A binder for this site on tRNA-specific adenosine deaminase-like protein 3 from Steinernema glaseri had to cover a mixed surface. Aromatic and aliphatic side chains lay among charged ones on the helices, and a neighbouring strand offered backbone hydrogen bonds. The chemical problem was to bury the oily groups without leaving the polar ones unpaired.

The target sequence was: MSSIREVSRLFEFRTPVPGQFYPTVPRYLRLCLFRDVHNAHELADAVAEGQFHAALIRPELVFDSFHVRYAASKAMDLADSHLMTTWSVTSELVYLLYPHYSVDDALRTFGISGASRNILVAIVDDEGGHGMEEMGALINGRAVPLEELDQLVALDELQEVYALTDDELDLHDYFLSIVILEKLRAKFNALNF

The starting binder was a nanobody: QVQLQESGGGLVQAGGSLRLSCAASGSIDNIFYMGWYRQAPGKQRELVAAINGGGYTLYANSVKGRFTISRDNAANTVYLQMNSLKPEDTAVYYCNVLRTTSSGGVLDYWGQGTQVTVSS

The predicted pose of the binder on its target:
């Protein structure tokens, strides 16, 4: 039986740069995909009450984990610069995935609901995996390799959220990933990145 | 750490051609993509063309068939060949590089921009 640390994926963003006057502190993002979730109603209530230092995201709206990593990178930059729109780096990550400007709509759209059966958990700065282990203990579901994300994508919902044309949906997956990336960049530019 | 230097901008008459270059200094391993963006006065920055590490390209509809993005991996350089230029192509053109770290994190680099002006 694999531990949640072994199944989850850890991404490192900032590394020390030789010759700088002060070291750059590394930042991390840990992602874990859960399927067959049976207690999403309890989890959604807990998210609404602010009980988690984690983003609980609908994986059906995540075409490519690169988009989550890119949004996380920008959220970390905004947090470090004290320029976030929302109250936390995790809420900021979710906000940055959404191509429009309502924080409430972003959280409602990308955040899980009581009806969710799959959850992508994102935890900023969970290098040791303790945060993800705590989340795994609370989630009544199965932790799976992140590569299973492409089995869950709901293209019709993705098309609506990102205002994709039918021609864009027919693109090879790599090109569609770039089209979605550019929707995120358009939002970032409007926020004066 | 990556630094980007654009060149090749200038003044050209409608129907003319320009070739923009973007030379990257430093480590450009693990490139997710390289791209050219443009920003006209009073408008938001928009994607013009992108090329990934495998050589696949993407173009904005407004430039398809007229612009060609390419890269020279040995010289760490990306190019934008702009043919059949129109006055509406007038903008500052920016080079962008998205790379990943060895663990898969994301780093985003921008050049300072080069002016392209197309007169009628």
């Amino acid at each position: 039986m694999s531990s949640i640390r072994e199944v989850s994926r850890l991404f490192e963003f900032r590394t020390p740069v030789p010759g700088q006057f002060y070291p750059t502190v590394p930042r991390y993002l840990r992602l874990c995909l859960f399927r067959d979730v049976h207690n999403a109603h309890e989890l959604a209530d807990a998210v609404a009450e602010g009980q988690f230092h984690a983003a609980l995201i609908r994986p059906e709206l995540v075409f490519d984990s690169f988009h989550v990593r890119y949004a996380a990178s920008k959220a970390m930059d905004l947090a470090d610069s004290h320029l976030m729109t929302t109250w936390s780096v995790t809420s900021e990550l979710v906000y940055l995935l959404y191509p429009h400007y309502s924080v409430d709509d972003a959280l409602r759209t990308f955040g899980i609901s009581g009806a969710s059966r799959n959850i992508l958990v994102a935890i900023v700065d969970d290098e040791g995996g303790h945060g993800m282990e705590e989340m795994g203990a609370l989630i009544n579901g199965r932790a799976v390799p992140l590569e299973e994300l492409d089995q869950l994508v709901a293209l019709d919902e993705l098309q609506e959220v990102y205002a994709l044309t039918d021609d864009e949906l027919d693109l090879h997956d790599y090109f569609l990933s770039i089209v979605i990336l550019e929707k995120l960049r358009a939002k970032f530019n409007a926020l004066n990145f | 750490q990556v630094q980007l230097q654009e060149s090749g901008g200038g003044l050209v008459q409608a129907g003319g051609s320009l070739r923009l270059s973007c030379a990257a200094s430093g480590s450009i391993d693990n490139i997710f993509y390289m791209g050219w963006y443009r920003q006209a006065p009073g408008k938001q920055r928009e994607l013009v063309a992108a090329i990934n590490g495998g050589g696949y390209t993407l173009y904005a509809n407004s430039v398809k068939g007229r612009f060609t993005i390419s890269r020279d991996n040995a010289a760490n350089t990306v190019y934008l060949q702009m043919n059949s230029l129109k006055p509406e192509d007038t903008a500052v053109y920016y080079c962008n590089v998205l790379r990943t770290t060895s663990s898969g994190g994301v780093l985003d680099y921008w050049g300072q921009g080069t002016q392209v002006t197309v007169s009628s």

Residues are numbered sequentially along each chain, not by an antibody scheme. All structures and outcomes here were computed, and experiments might show different effects on binding.

The first step, T100F with L107W in the binder's CDR3, was predicted to bind worse than the start. Neither original residue had a steady target contact, and the variant could not be placed with confidence. The loop may have lacked room for one or both aromatic rings.

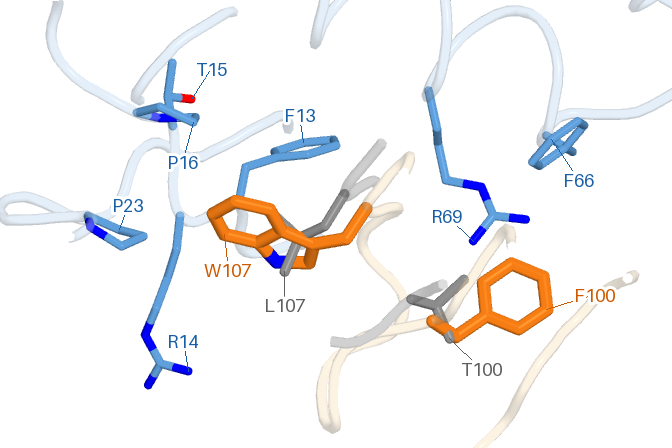
T100F and L107W near target F13, F66 and R69, with old side chains gray, new ones orange and target residues blue. Only one of the repeated predictions is pictured each time, with dashes for its possible hydrogen bonds; the discussion ignores those that don't recur across predictions.

L58D in CDR2 with V106G in CDR3 gave a large predicted loss. L58 had rested on target I178, while V106 had packed against target F66, R69 and Y70 and hydrogen-bonded to S73 through its backbone. No reliable binding arrangement emerged, plausibly because neither a carboxylate nor glycine could replace that hydrophobic packing.

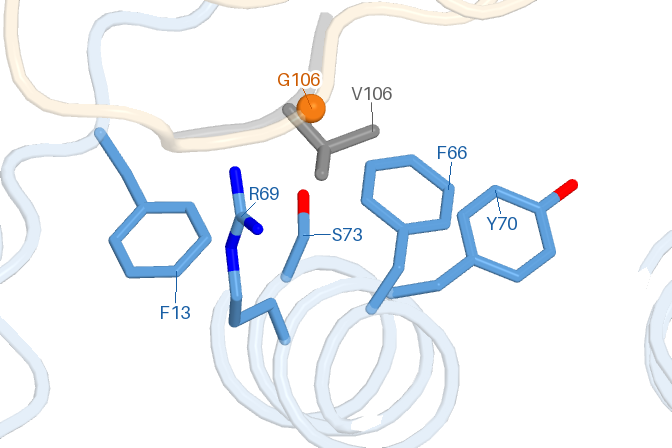
V106G beside target F66, R69, Y70 and S73.

With N52L in CDR2 and G104E in CDR3, the nanobody was less likely to bind, by the model. N52 had packed against and hydrogen-bonded to target Y174, and the G104 backbone had bonded to target R69. The new placement was uncertain, but leucine has no polar side-chain group, and glutamate restricts backbone shapes that glycine allows.

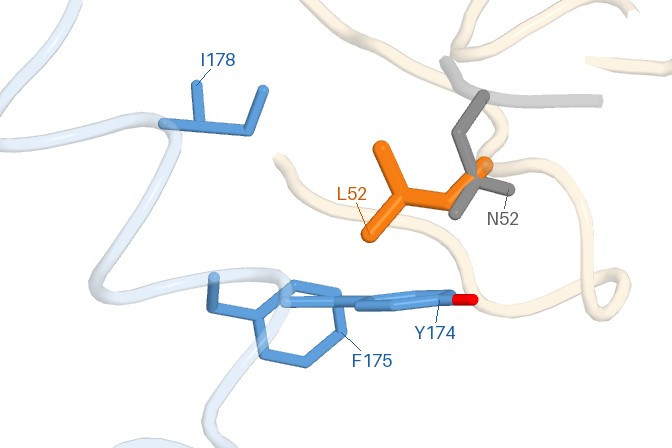
N52L near target Y174, F175 and I178.

S103K in CDR3 ranked about the same as the start and was not kept. Serine had hydrogen-bonded to the backbone of target E12, whereas lysine lay against that glutamate and formed a salt bridge. One polar interaction may simply have replaced another.

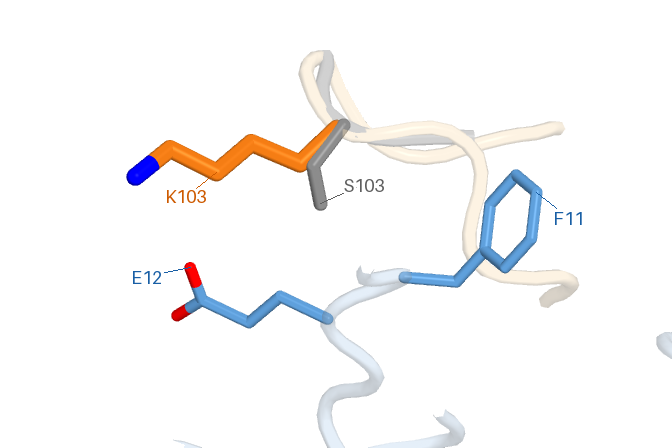
S103K beside target F11 and E12.

The CDR1 pair F32L and Y33M ranked worse. Leucine preserved the contact of F32 with target F66. Methionine still reached target I178, but lost the tyrosine's packing on L181 and its hydrogen bonds to E182 and R185, suggesting that position 33 benefited from both ring and hydroxyl.

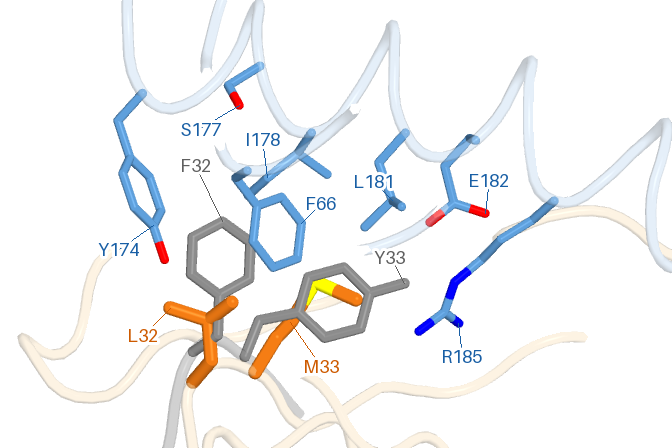
F32L and Y33M among target F66, I178, L181, E182 and R185.

F32Y in CDR1 with T100S in CDR3 brought a predicted gain and became the best design so far. Y32 stayed against target F66 and added hydrogen bonds to D64 and S177, while S100 grazed F66 and R69. Binder L98 also reached target L181, although some other contacts lapsed, including the salt bridge from binder D108 to target K74. Pairing the new hydroxyl plausibly helped, but neither substitution was tested alone.

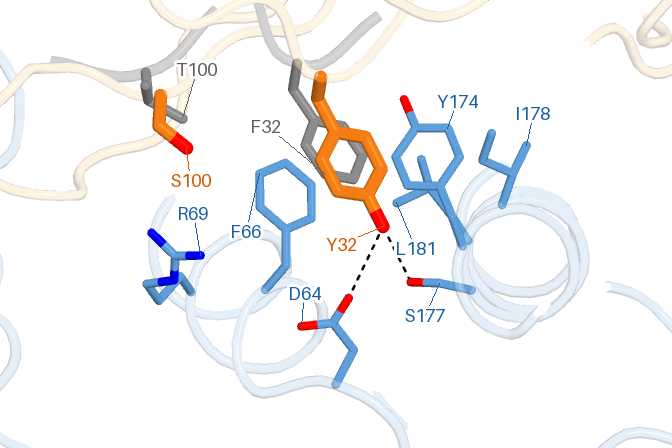
F32Y and T100S with target D64, F66, R69 and S177.

Y32F combined with N96S in CDR3 was predicted to bind worse than this new best. F32 packed on target F66, Y174 and L181 but could not bond to D64 or S177. S96 retained the asparagine's hydrogen bond to target R185. The result fitted a useful hydroxyl at 32, though N96S may have contributed.

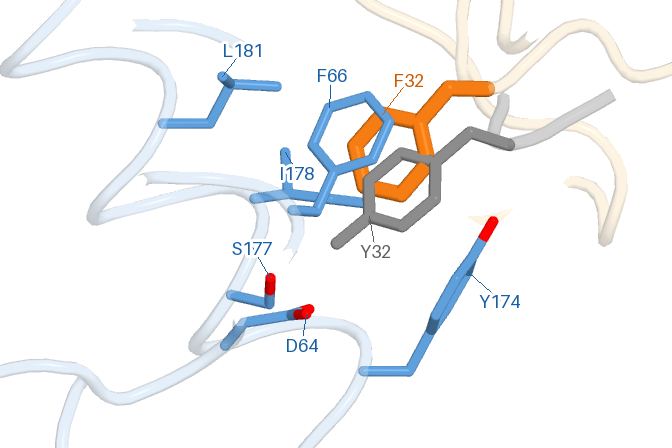
Y32F near target D64, F66, S177 and L181.

The next step, N52R with Y56S in CDR2, also ranked worse. Position 52 still touched target Y174, and S56 touched Y174 as well as the tyrosine's former partner, F175. Elsewhere, binder Y37 lost its hydrogen bond to target R185, and binder L47 left target E182. The changes may have shifted how the framework sat on the helix.

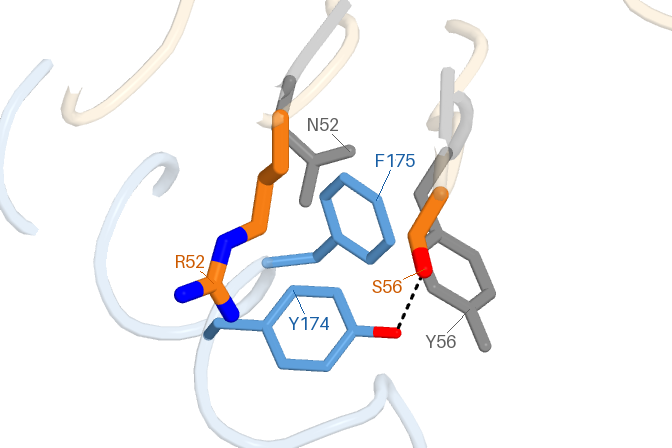
N52R and Y56S beside target Y174 and F175.

Y56F in CDR2 and L98Y in CDR3 made binding far less likely, by the model. Y56 had leaned on target F175, and L98 had nestled among target F66, Y70 and L181. No dependable pose remained. Tyrosine may have fitted the leucine's space poorly, although the hydroxyl lost at 56 could also have mattered.

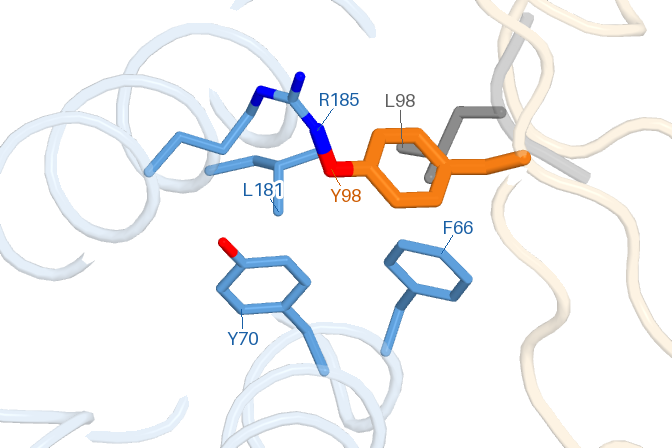
L98Y among target F66, Y70, L181 and R185.

Y32N in CDR1 with S103Y in CDR3 ranked far worse. N32 touched target F66 but lost the bonds to D64 and S177, while Y103 kept the backbone pairing with target E12 and added packing there. Asparagine, though polar, was probably too short to stand in for tyrosine.

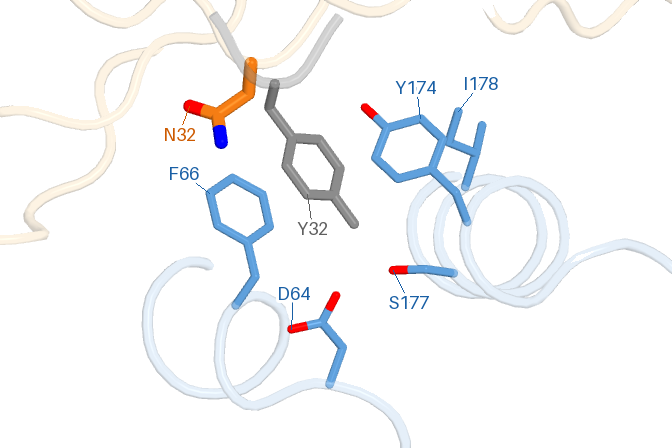
Y32N near target D64, F66 and S177.

A large predicted loss followed L58F in CDR2 with L98S in CDR3. The leucines had covered target F175 and I178, and target F66, Y70 and L181, respectively, and the variant's position was unresolved. Alongside L58D and L98Y, this suggested a preference for medium-sized aliphatic side chains, although every replacement had come with a second substitution.

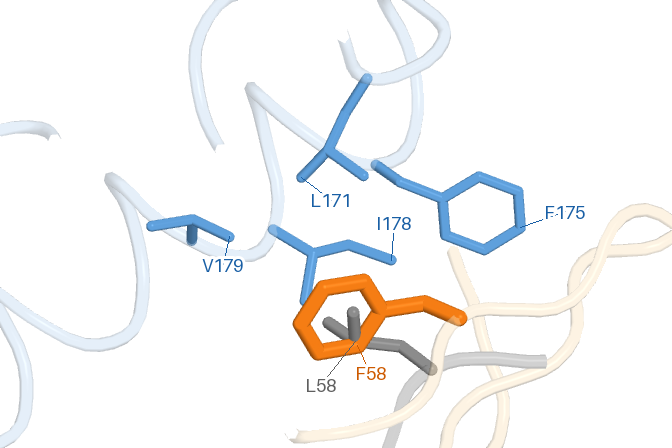
L58F near target F175, I178 and V179.

G54Q in CDR2 with S103K in CDR3 was predicted to bind better and was carried forward. K103 preserved the backbone pairing with target E12 and added packing and a salt bridge. Q54, like the glycine, had no steady contact. Binder Y32 gained packing on target D64, while binder N52 left target Y174. Because S103K alone had been neutral in the starting design, the salt bridge could not simply be given the credit.

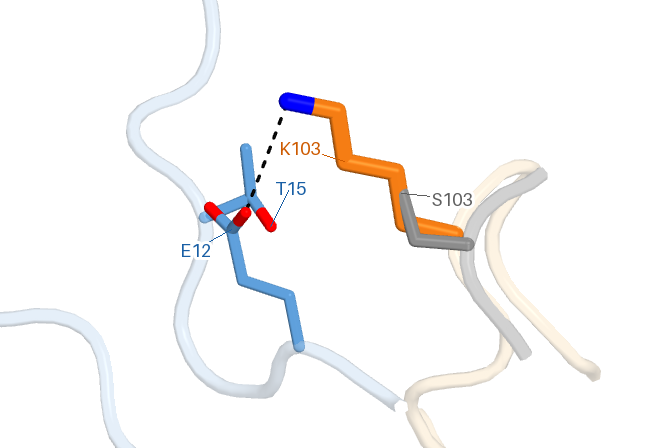
S103K with target E12 and T15.

Y56L in CDR2 with T101H in CDR3 was predicted to bind far worse than the best design so far. Y56 had spanned target Y174 and F175, but leucine reached only F175, and binder Y32 lost its packing on target D64. H101 packed on target E12 and bonded to its backbone, where threonine had only brushed it. Those added contacts did not rescue the pair, and histidine may itself have crowded the loop.

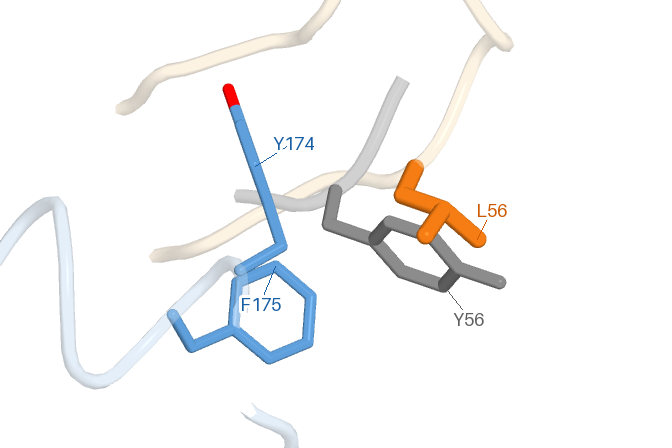
Y56L beside target Y174 and F175.

T101S alone in CDR3 ranked better and was kept. Serine, like threonine, made only glancing contact with target E12, so the contacts did not explain the predicted gain. Removing a branching methyl group may have eased the loop's conformation.

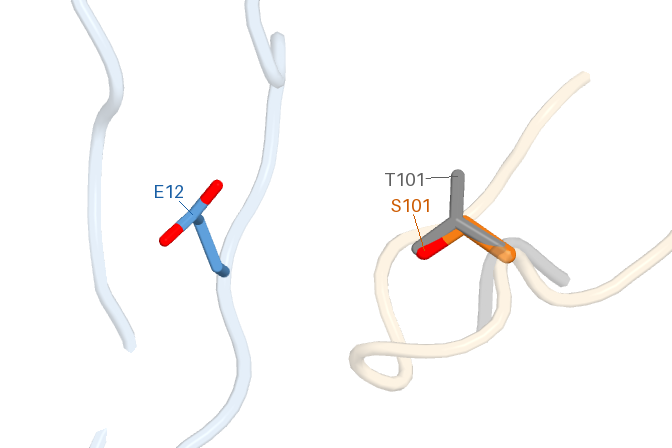
T101S near target E12.

D108E in CDR3 left predicted binding essentially unchanged and was not adopted. Glutamate retained the aspartate's hydrogen bond to target Y70 and salt bridge to R185, adding packing on Y70 and a salt bridge to K74. The cost of ordering a longer side chain may have offset these additions.

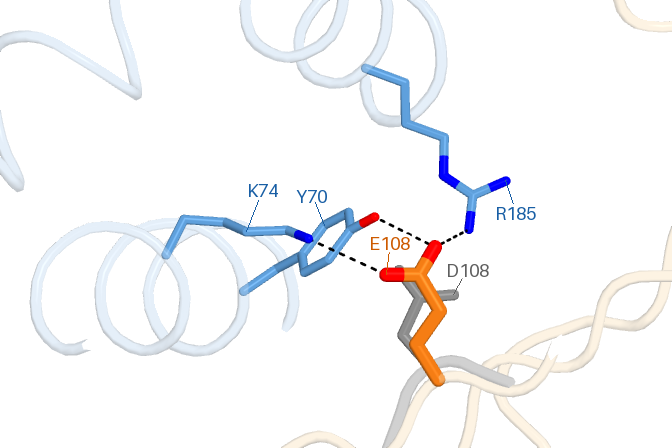
D108E with target Y70, K74 and R185.

The best design overall carried F32Y, G54Q, T100S, T101S and S103K. It ranked far better than the start, with moderate confidence in its predicted interface. In this final model, binder Q54 packed on target Y174 and binder S100 hydrogen-bonded to target R69.

Its sequence was: QVQLQESGGGLVQAGGSLRLSCAASGSIDNIYYMGWYRQAPGKQRELVAAINGQGYTLYANSVKGRFTISRDNAANTVYLQMNSLKPEDTAVYYCNVLRSSSKGGVLDYWGQGTQVTVSS

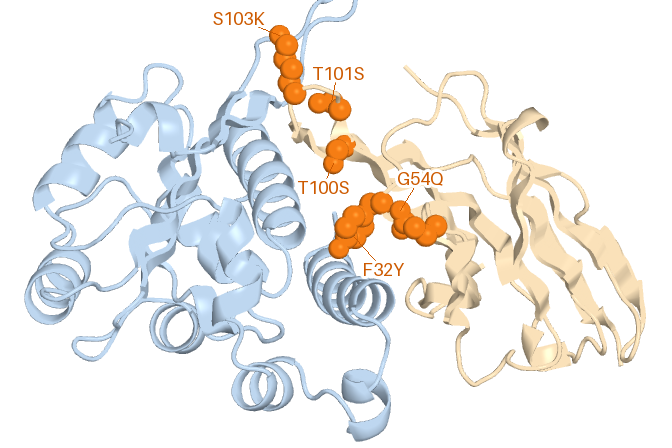
The final complex, with the target pale blue, the binder pale orange and side chains that differ from the start as orange spheres.

The predictions favored binder tyrosines at 32 and 33, where rings covered target F66, I178 and L181 while hydroxyls could pair with D64, S177, E182 and R185. They favored keeping Y56 against target Y174 and F175, L58 against I178, and L98 and V106 against F66 and Y70. Binder Y37, N96 and an acid at 108 supplied polar partners for target R185. Near the top of CDR3, the preferred combination was small serines at 100 and 101, glycine at 104, and lysine at 103 facing target E12.

The predictions disfavored designs that removed those tyrosines, changed the size or polarity of the aliphatic residues, or put rings into CDR3, although paired substitutions left individual responsibility uncertain. Extra contacts alone were no assurance of better predicted binding.